Researcher: The target is the outer membrane protein assembly factor BamE from Flavobacterium: MKTKILILLIAFTFLSCKTNNSETDGKAKMTFEKAKWIEIKGGDYPYRDEMLSDLMESGILKTLHKQEVLELLGEPNRTDENFLFYTVSQQRLAFWPLHTKTLVIKFSGENTVEWVKIHE

The starting binder is a nanobody: EVQLVESGGGLVQPGGSLRLSCTTSTSRLIPYSMGWYRQAPGKQRELVASISFSGRPKYADSMKGRFTISRDNARNTVFLEMNNLTTEDTAVYYCNAKSILRPTPDGNYWGQGTQVTVSS

Predicted structure:
Amino acid sequence: MKTKILILLIAFTFLSCKTNNSETDGKAKMTFEKAKWIEIKGGDYPYRDEMLSDLMESGILKTLHKQEVLELLGEPNRTDENFLFYTVSQQRLAFWPLHTKTLVIKFSGENTVEWVKIHE
Amino acid sequence: EVQLVESGGGLVQPGGSLRLSCTTSTSRLIPYSMGWYRQAPGKQRELVASISFSGRPKYADSMKGRFTISRDNARNTVFLEMNNLTTEDTAVYYCNAKSILRPTPDGNYWGQGTQVTVSS
């Protein structure tokens, strides 16, 4: 009885480790273009998600000051103290948002980029 | 204001190779798309190769397979590796930098050029 339960718990933990593999990637990778980044269609940003890897992998954002980030990415969707928030994509059921992907940029007190994260 | 200085030009025999360098005055090369152009006597300046801020190269069709553009962001330097040179490659080669923060003519900079001469 106890030994079978322990084996099941170990097998369950191994299944949890396998389910952490979250690579579902069918999207084309785009070079960043400001004109496409700022484009809005039906309240959504049709190209931001496709350009995100180009911004993140290039390391450009961590080289910029706050004003340069605003020049590159345009007006943020939200600001809060030392943060800029850019909505990347939003999945909805009708008009109710189910999932929002956000680019979050934190600045130091000297307006340099401290870190960049994707929040989902 | 970004200043660009080309070097590495000179006289080379047909079939030879040269490596051009473009040293920039900017402390940060990353926010620039870089390019090499050339101008033969009596001809218009033409694109040879460009490389995006994220390192994605593009080549003029006539240059495919012989030329390689690269960038070293840590050293603020751009390179053009030219192989299998012919007399038709004789020209002044110009480095170009285009700001992706300010994608207007005011963010477009040129070097003075370096002469490449391919002759027996």
């Amino acid at each position: 009885m106890k030994t079978k339960i322990l084996i099941l718990l170990i097998a369950f933990t191994f299944l949890s480790c396998k389910t952490n593999n979250s690579e579902t990637d069918g999207k084309a990778k785009m070079t960043f273009e400001k004109a496409k980044w700022i484009e809005i269609k039906g309240g959504d940003y049709p190209y931001r998600d496709e350009m995100l890897s180009d911004l993140m992998e290039s390391g450009i954002l961590k080289t910029l000051h706050k004003q340069e980030v605003l020049e590159l990415l345009g007006e943020p969707n939200r600001t809060d103290e030392n943060f800029l928030f850019y909505t990347v994509s939003q999945q909805r059921l009708a008009f109710w948002p189910l999932h929002t992907k956000t680019l979050v940029i934190k600045f130091s007190g000297e307006n340099t980029v401290e870190w960049v994260k994707i929040h989902e | 204001e970004v200043q660009l200085v080309e070097s590495g030009g000179g006289l080379v025999q047909p079939g030879g190779s040269l490596r051009l360098s473009c040293t920039t005055s900017t402390s940060r090369l990353i926010p620039y798309s870089m390019g090499w152009y050339r101008q033969a006597p009596g001809k218009q300046r033409e694109l040879v190769a460009s490389i995006s801020f994220s390192g994605r190269p593009k080549y003029a069709d006539s240059m495919k397979g012989r030329f390689t553009i690269s960038r070293d962001n840590a050293r603020n330097t751009v390179f053009l590796e030219m192989n299998n040179l012919t007399t038709e490659d004789t020209a002044v080669y110009y480095c170009n930098a285009k700001s992706i923060l300010r994608p207007t003519p005011d963010g477009n900079y040129w070097g003075q050029g370096t002469q490449v001469t391919v002759s027996s």

Where do they meet?

Modeller: On a patch of target helices and loops. Its Phe32, Ile60, Leu64 and Leu72 offer hydrophobic surface, with acidic Asp54, Glu68 and Glu71 nearby, and all three binder CDR loops take part. Numbering is sequential along each chain, not by an antibody scheme. Every structure and binding effect here is computed, and nothing is measured.

Researcher: The first variant has valine in place of binder Ile30 in CDR1, which rests on target Ile60, and histidine in place of Arg56 in CDR2, which hydrogen-bonds to target Thr31 and forms a salt bridge with Asp54. Which direction does binding move?

Modeller: Sharply downward in the prediction, with no reliable pose. Both side chains are shorter and histidine is mostly uncharged, so either contact could be lost.

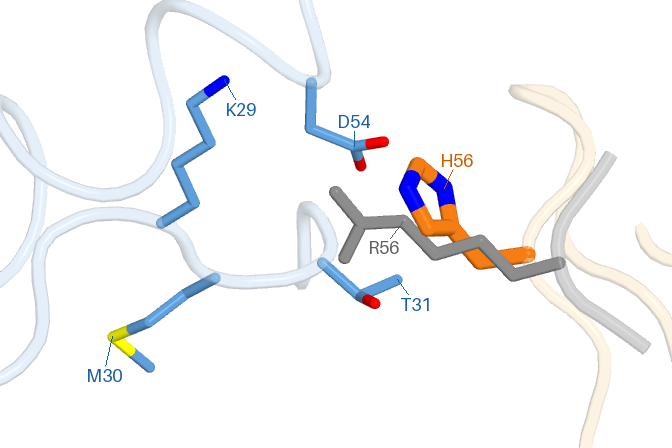
Histidine in place of binder Arg56 near target Thr31 and Asp54, with the old side chain gray, the new one orange and target residues blue. In every panel, a dashed line is a polar contact in that particular model; the text follows the consensus of the predictions, so the two can differ.

Researcher: In CDR2, binder Phe53 lies against target Phe32, Ser58 and Ile60, and binder Ser54 hydrogen-bonds to target Asp54. What are threonine in place of Phe53 and histidine in place of Ser54 likely to do?

Modeller: Likely diminish binding greatly; the binder has no convincing placement. Threonine probably cannot cover what the ring covers, and histidine may crowd the aspartate.

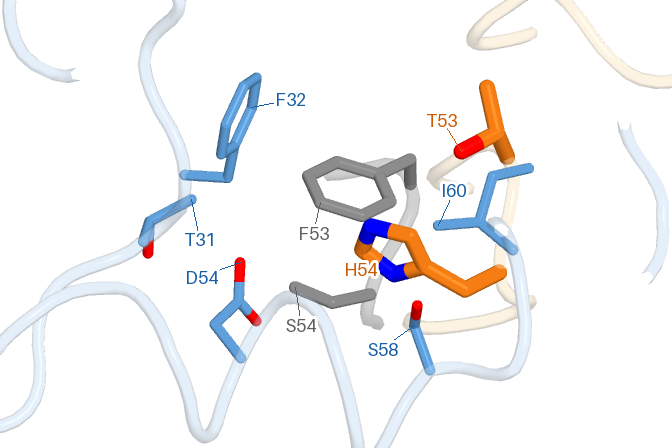
Threonine at binder 53 and histidine at 54, near target Phe32, Asp54 and Ile60.

Researcher: What is the expected affinity change with glycine in place of Ser54 and proline in place of Arg56, both binder partners of target Asp54?

Modeller: A large predicted decrease, and the pose is uncertain. Neither new side chain can hydrogen-bond to the aspartate, and both may alter the loop's shape.

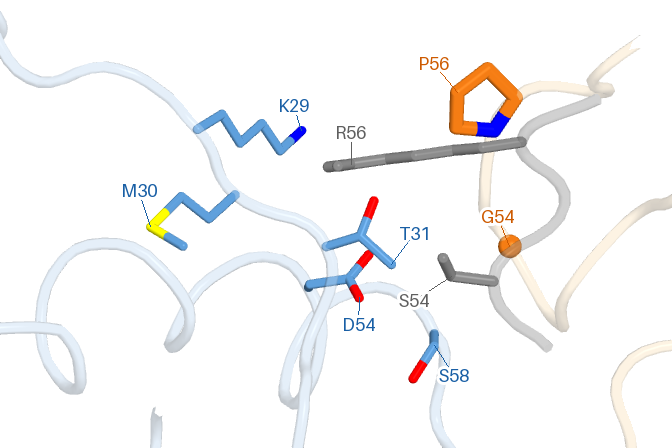
Glycine at binder 54 and proline at 56, laid onto the parent's pose near target Thr31 and Asp54.

Researcher: Take leucine in place of binder Lys98 and asparagine in place of Gly107, CDR3 positions without steady target contact. Do they leave affinity intact?

Modeller: Predicted affinity actually increases, so this becomes the parent sequence. Neither new residue touches the target steadily, though binder Arg102 now packs against target Glu71. The pair may settle CDR3, but direct contacts don't explain the gain, and neither change can take sole credit.

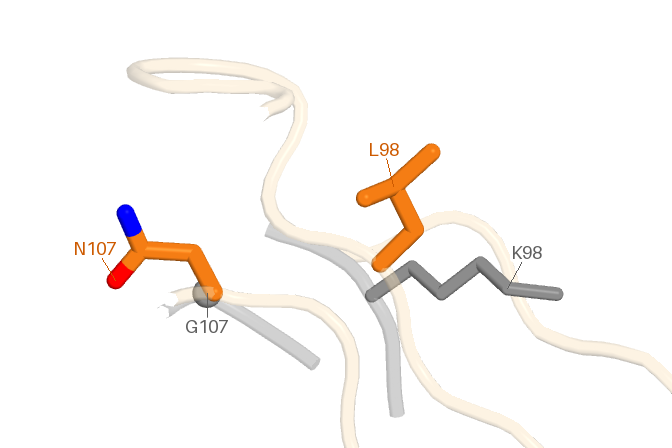
Leucine at binder 98 and asparagine at 107, with no target residue close enough to draw.

Researcher: Also in CDR3, Ile100 sits against target Ile60 and Leu72, while Asn108 has no lasting contact. With valine in place of Ile100 and serine in place of Asn108, is affinity lost or gained?

Modeller: It loses affinity in the model. Valine only grazes target Phe32 and Leu72, and the serine stays clear. Being a carbon shorter, valine plausibly fills the space less well, though the serine could contribute.

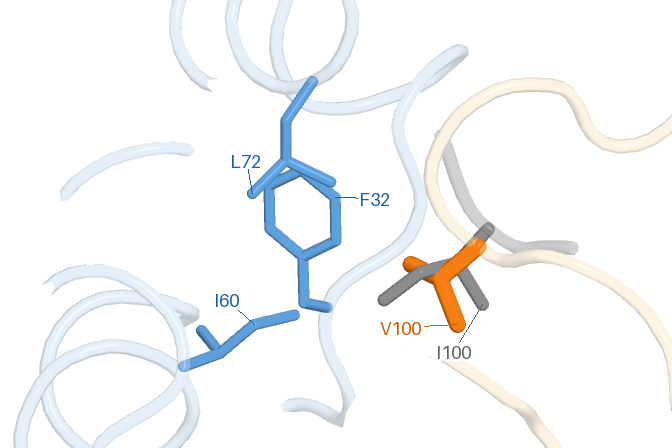
Valine in place of binder Ile100, near target Phe32, Ile60 and Leu72.

Researcher: In this parent, binder Arg56 bonds to the target's Lys29 backbone and Asp54, and leans on Thr31. Give me a call on lysine in place of Arg56 with leucine in place of Ser99, a CDR3 residue lacking steady contact: keep, cut, or indifferent?

Modeller: Cut; predicted binding worsens greatly, with no dependable pose. Lysine keeps the charge but lacks arginine's flat, branched hydrogen-bonding tip. Charge alone may be insufficient, or the leucine may disturb CDR3.

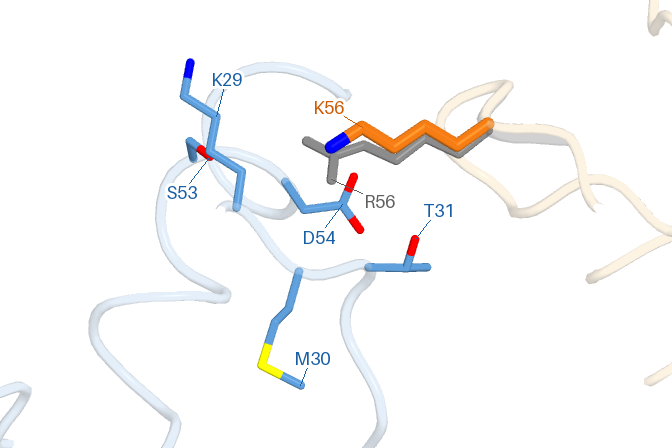
Lysine in place of binder Arg56, laid onto the parent's pose near target Lys29, Thr31 and Asp54.

Researcher: Which way does binding move with arginine in place of binder Ser54, which bonds to target Asp54, and histidine in place of Arg102, the salt-bridge partner of target Glu71?

Modeller: Far downward, by prediction, and no arrangement is trustworthy. Arginine complements an aspartate's charge but may not fit a serine's space, while histidine probably gives up the Glu71 bridge.

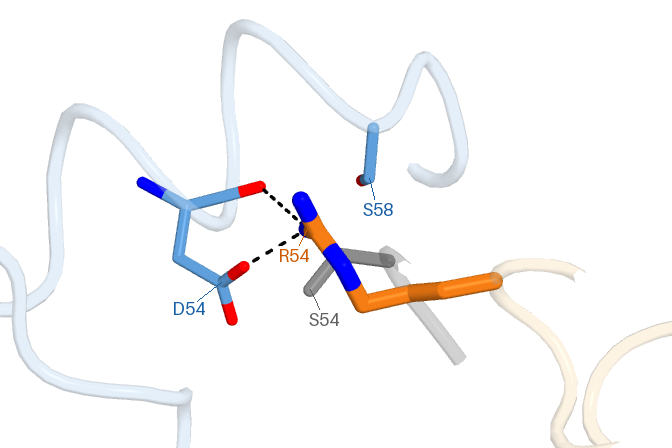
Arginine in place of binder Ser54, near target Asp54 and Ser58.

Researcher: Binder Ile30 and Phe53 both cover target Ile60. What are aspartate in place of Ile30 and leucine in place of Phe53 likely to do?

Modeller: Likely weaken binding severely; the model cannot settle on a complex. A charge against Ile60 would be costly to bury, and leucine lacks the ring's broad face.

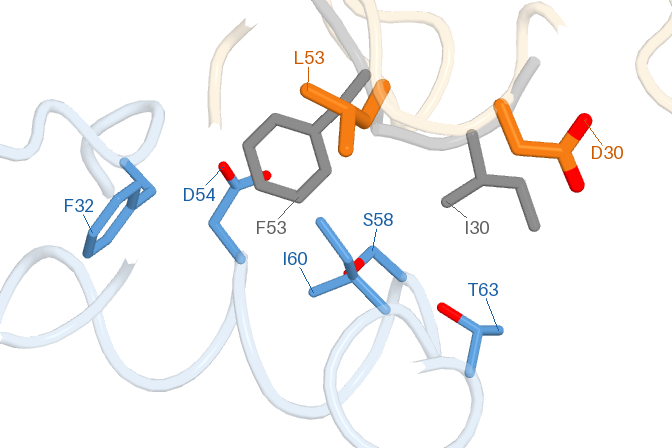
Aspartate at binder 30 and leucine at 53, laid onto the parent's pose near target Phe32 and Ile60.

Researcher: What affinity change is expected from tyrosine in place of binder Phe53 and phenylalanine in place of Ile100, which also share target Ile60?

Modeller: A steep computed decrease, without a credible pose. Both changes add bulk, so the fit around Ile60 may be too close for an extra hydroxyl or ring.

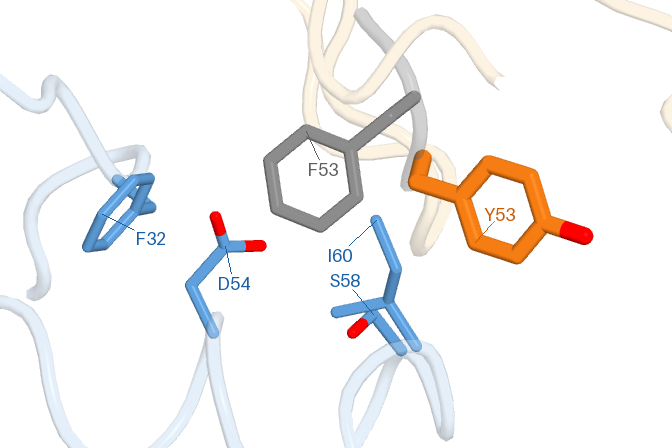
Tyrosine in place of binder Phe53, near target Phe32, Ser58 and Ile60.

Researcher: Does affinity stay intact with leucine in place of both Ile30 and Phe53, the binder pair on target Ile60?

Modeller: No, predicted affinity drops heavily and the placement is unclear. Both remain hydrophobic, which suggests that shape matters too. Leucine at 53 appears in two losing variants, though never alone.

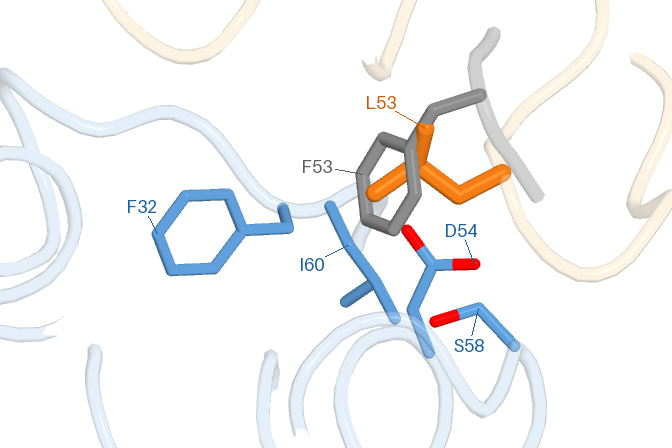
Leucine in place of binder Phe53, near target Phe32, Ser58 and Ile60.

Researcher: Consider tryptophan in place of binder Ile30, on target Ile60, and serine in place of Arg56, which bridges to target Asp54. Loss or gain?

Modeller: A large predicted loss, leaving no firm pose. Tryptophan may be too big for that spot, and serine has neither arginine's reach nor its charge.

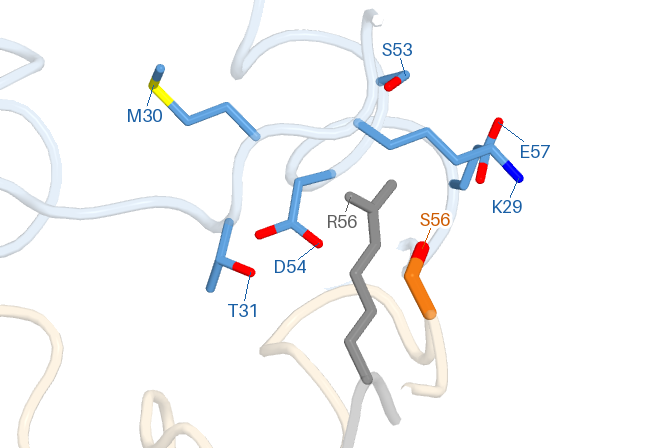
Serine in place of binder Arg56, near target Lys29, Thr31 and Asp54.

Researcher: Binder Arg28 in CDR1 bonds to the target's Thr63 backbone and pairs with Glu68, while Ser54 bonds to target Asp54. What's your call on leucine in place of Arg28 and tyrosine in place of Ser54?

Modeller: Cut; modelled binding is much worse, and the docking is doubtful. Leucine's side chain can make none of those polar bonds, and tyrosine probably carries its hydroxyl too far out.

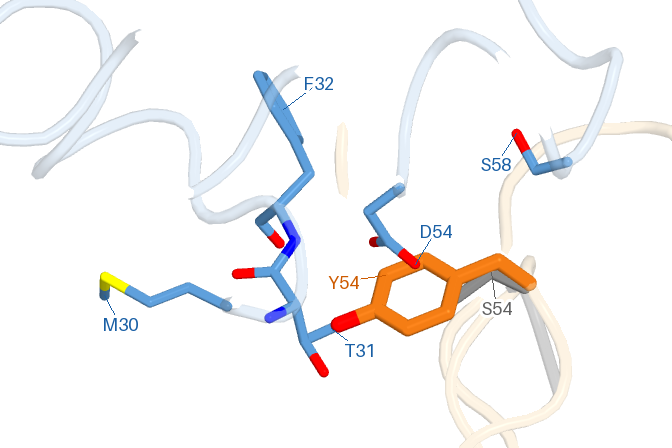
Tyrosine in place of binder Ser54, laid onto the parent's pose near target Thr31, Asp54 and Ser58.

Researcher: Where does binding go with histidine in place of binder Phe53, against target Phe32 and Ile60, and serine in place of Thr104, a CDR3 residue with no steady contact?

Modeller: Steeply downward in the prediction, with no clear binding mode. Histidine's smaller, polar ring probably suits that hydrophobic surface poorly, although the serine's effect isn't separated.

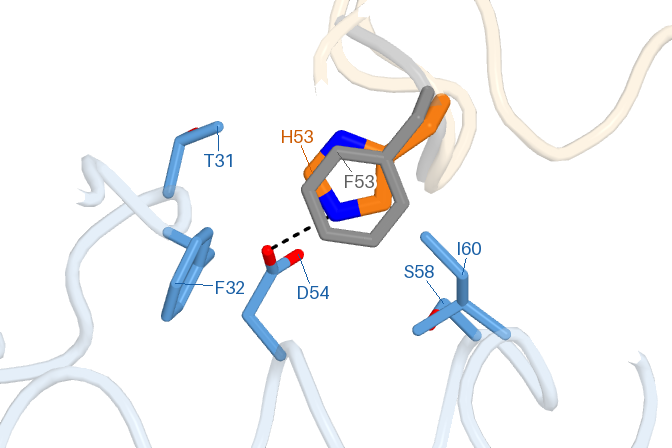
Histidine in place of binder Phe53, near target Phe32, Ser58 and Ile60.

Researcher: What are aspartate in place of binder Ser99 and glycine in place of Asn107 likely to do? Neither current residue holds a target contact.

Modeller: Likely reduce binding greatly, and no pose stands out. Contacts don't explain it. Restoring glycine may loosen CDR3, or the added negative charge may disfavor this acidic site.

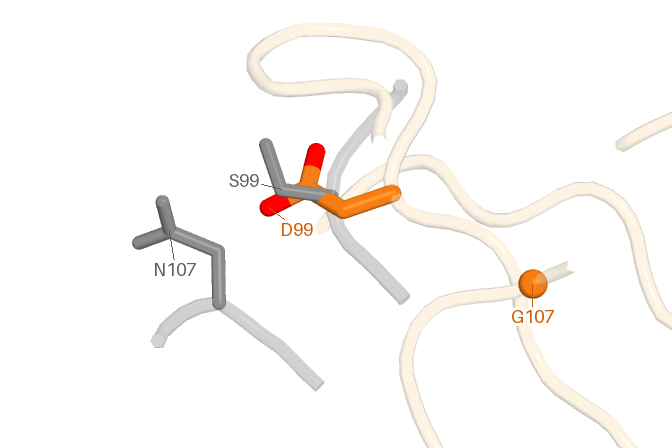
Aspartate at binder 99 and glycine at 107, with no target residue in drawing range.

Researcher: Binder Ser52 in CDR2 just brushes target Thr31, and Arg102 pairs with target Glu71. What do you expect from glycine in place of Ser52 and glutamate in place of Arg102?

Modeller: A major decrease in predicted affinity, with the complex unresolved. Glutamate would turn attraction to Glu71 into repulsion, and glycine could also slacken CDR2.

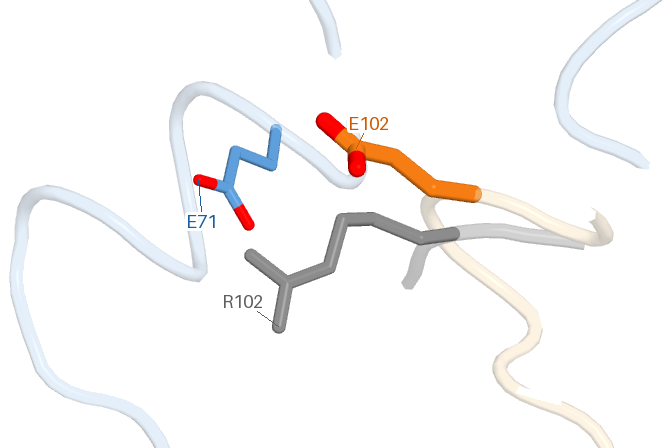
Glutamate in place of binder Arg102, near target Glu71.

Researcher: Is affinity preserved with tyrosine in place of binder Ile30, against target Ile60, and threonine in place of Ser52, at the edge of target Thr31?

Modeller: No, computed affinity falls a long way, and the pose is unreliable. Smaller, larger and equal-sized replacements for Ile30 all appear in losing variants, hinting at a specific fit, though each has a companion change.

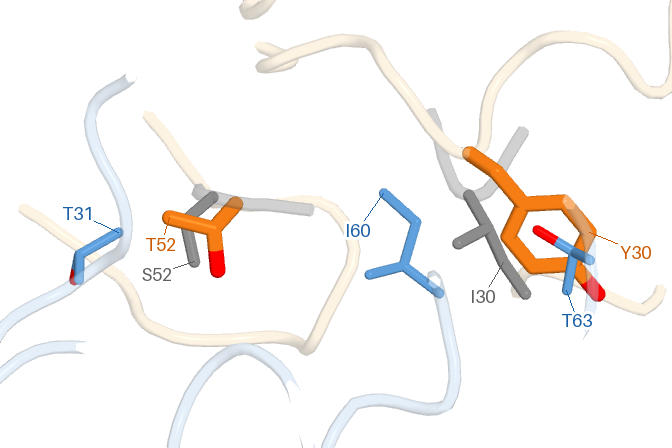
Tyrosine at binder 30 and threonine at 52, laid onto the parent's pose near target Thr31, Ile60 and Thr63.

Researcher: Does the binder lose or gain with asparagine in place of Ser99, which lacks steady contact, and valine in place of Ile100, which lies on target Ile60 and Leu72?

Modeller: It loses a great deal of predicted affinity and has no secure placement. Valine may again underfill the space, but contacts don't explain why this pairing fares worse than the earlier one.

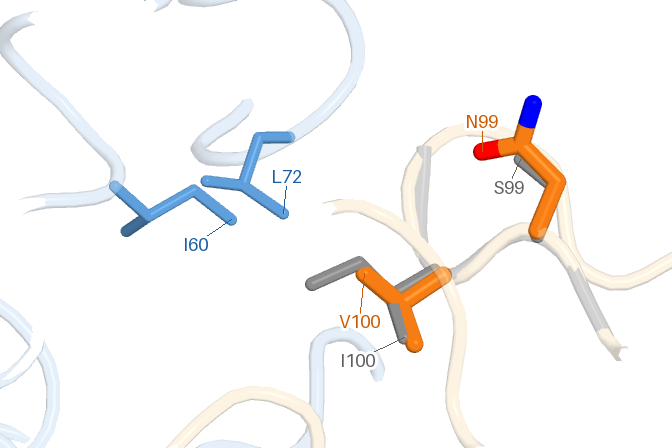
Asparagine at binder 99 and valine at 100, laid onto the parent's pose near target Ile60 and Leu72.

Researcher: Binder Arg56 and Arg102 form salt bridges with target Asp54 and Glu71, respectively. Keep or cut leucine in place of Arg56 and glycine in place of Arg102?

Modeller: Cut; predicted binding collapses, with no believable pose. Both bridges become impossible, presumably leaving those acids without their partners.

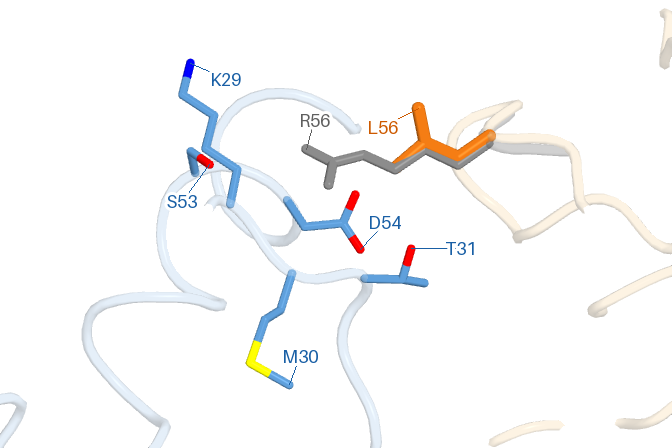
Leucine in place of binder Arg56, laid onto the parent's pose near target Lys29, Thr31 and Asp54.

Researcher: Binder Pro31 in CDR1 only skims target Ile60, and Ser99 has no steady contact. Which direction does binding move with leucine in place of Pro31 and asparagine in place of Ser99?

Modeller: Strongly upward in the prediction, and both changes are carried forward. Leu31 packs against target Ile60, and the backbone of binder Leu101 gains a hydrogen bond to target Lys34. Asn99 makes no steady contact. Leucine's longer reach plausibly extends the hydrophobic cover, but asparagine could help by shaping CDR3. Its presence here also shows that it needn't be harmful, despite the earlier loss alongside valine.

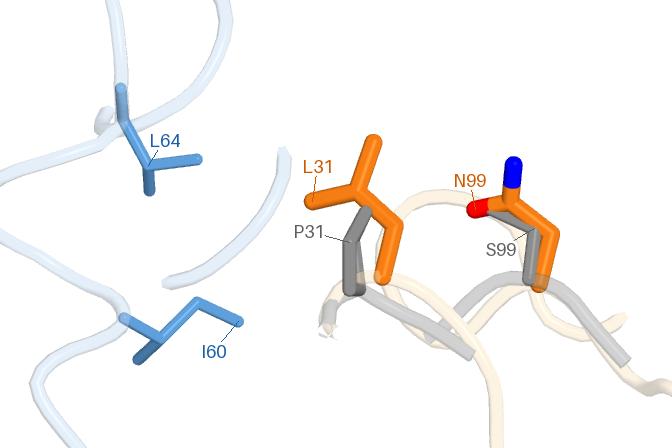
Leucine at binder 31 and asparagine at 99, near target Ile60 and Leu64.

Researcher: Which design is best overall?

Modeller: That one, with Leu31, Leu98, Asn99 and Asn107. It is predicted to bind far better than the start, with a confidently modelled interface: EVQLVESGGGLVQPGGSLRLSCTTSTSRLILYSMGWYRQAPGKQRELVASISFSGRPKYADSMKGRFTISRDNARNTVFLEMNNLTTEDTAVYYCNALNILRPTPDNNYWGQGTQVTVSS

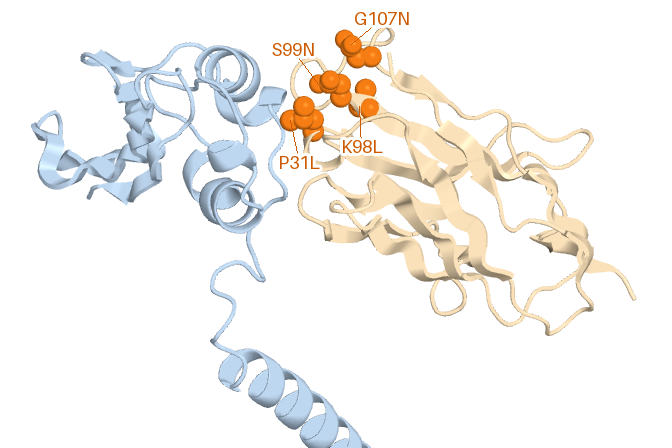
The final complex, with the target pale blue, the binder pale orange and side chains differing from the start as orange spheres.

Researcher: So what does this target want from a binder?

Modeller: The predictions favor closely fitted hydrophobic side chains around target Ile60: binder Ile30, Leu31, Phe53 and Ile100. Phe53 also covers target Phe32, while Ile100 and Leu101 cover target Leu72. Around that core they favor arginines facing acids, with binder Arg28 at Glu68, Arg56 at Asp54 and Arg102 at Glu71, plus the small hydroxyl of binder Ser54 at target Asp54.

They disfavor removing or reversing those charges, adding bulk at binder 54, and changing size or shape at 30, 53 and 100, even conservatively. The predicted gains come from positions with little or no initial contact, although changes there can also hurt. Since every variant carries two changes, each single-position preference remains an inference.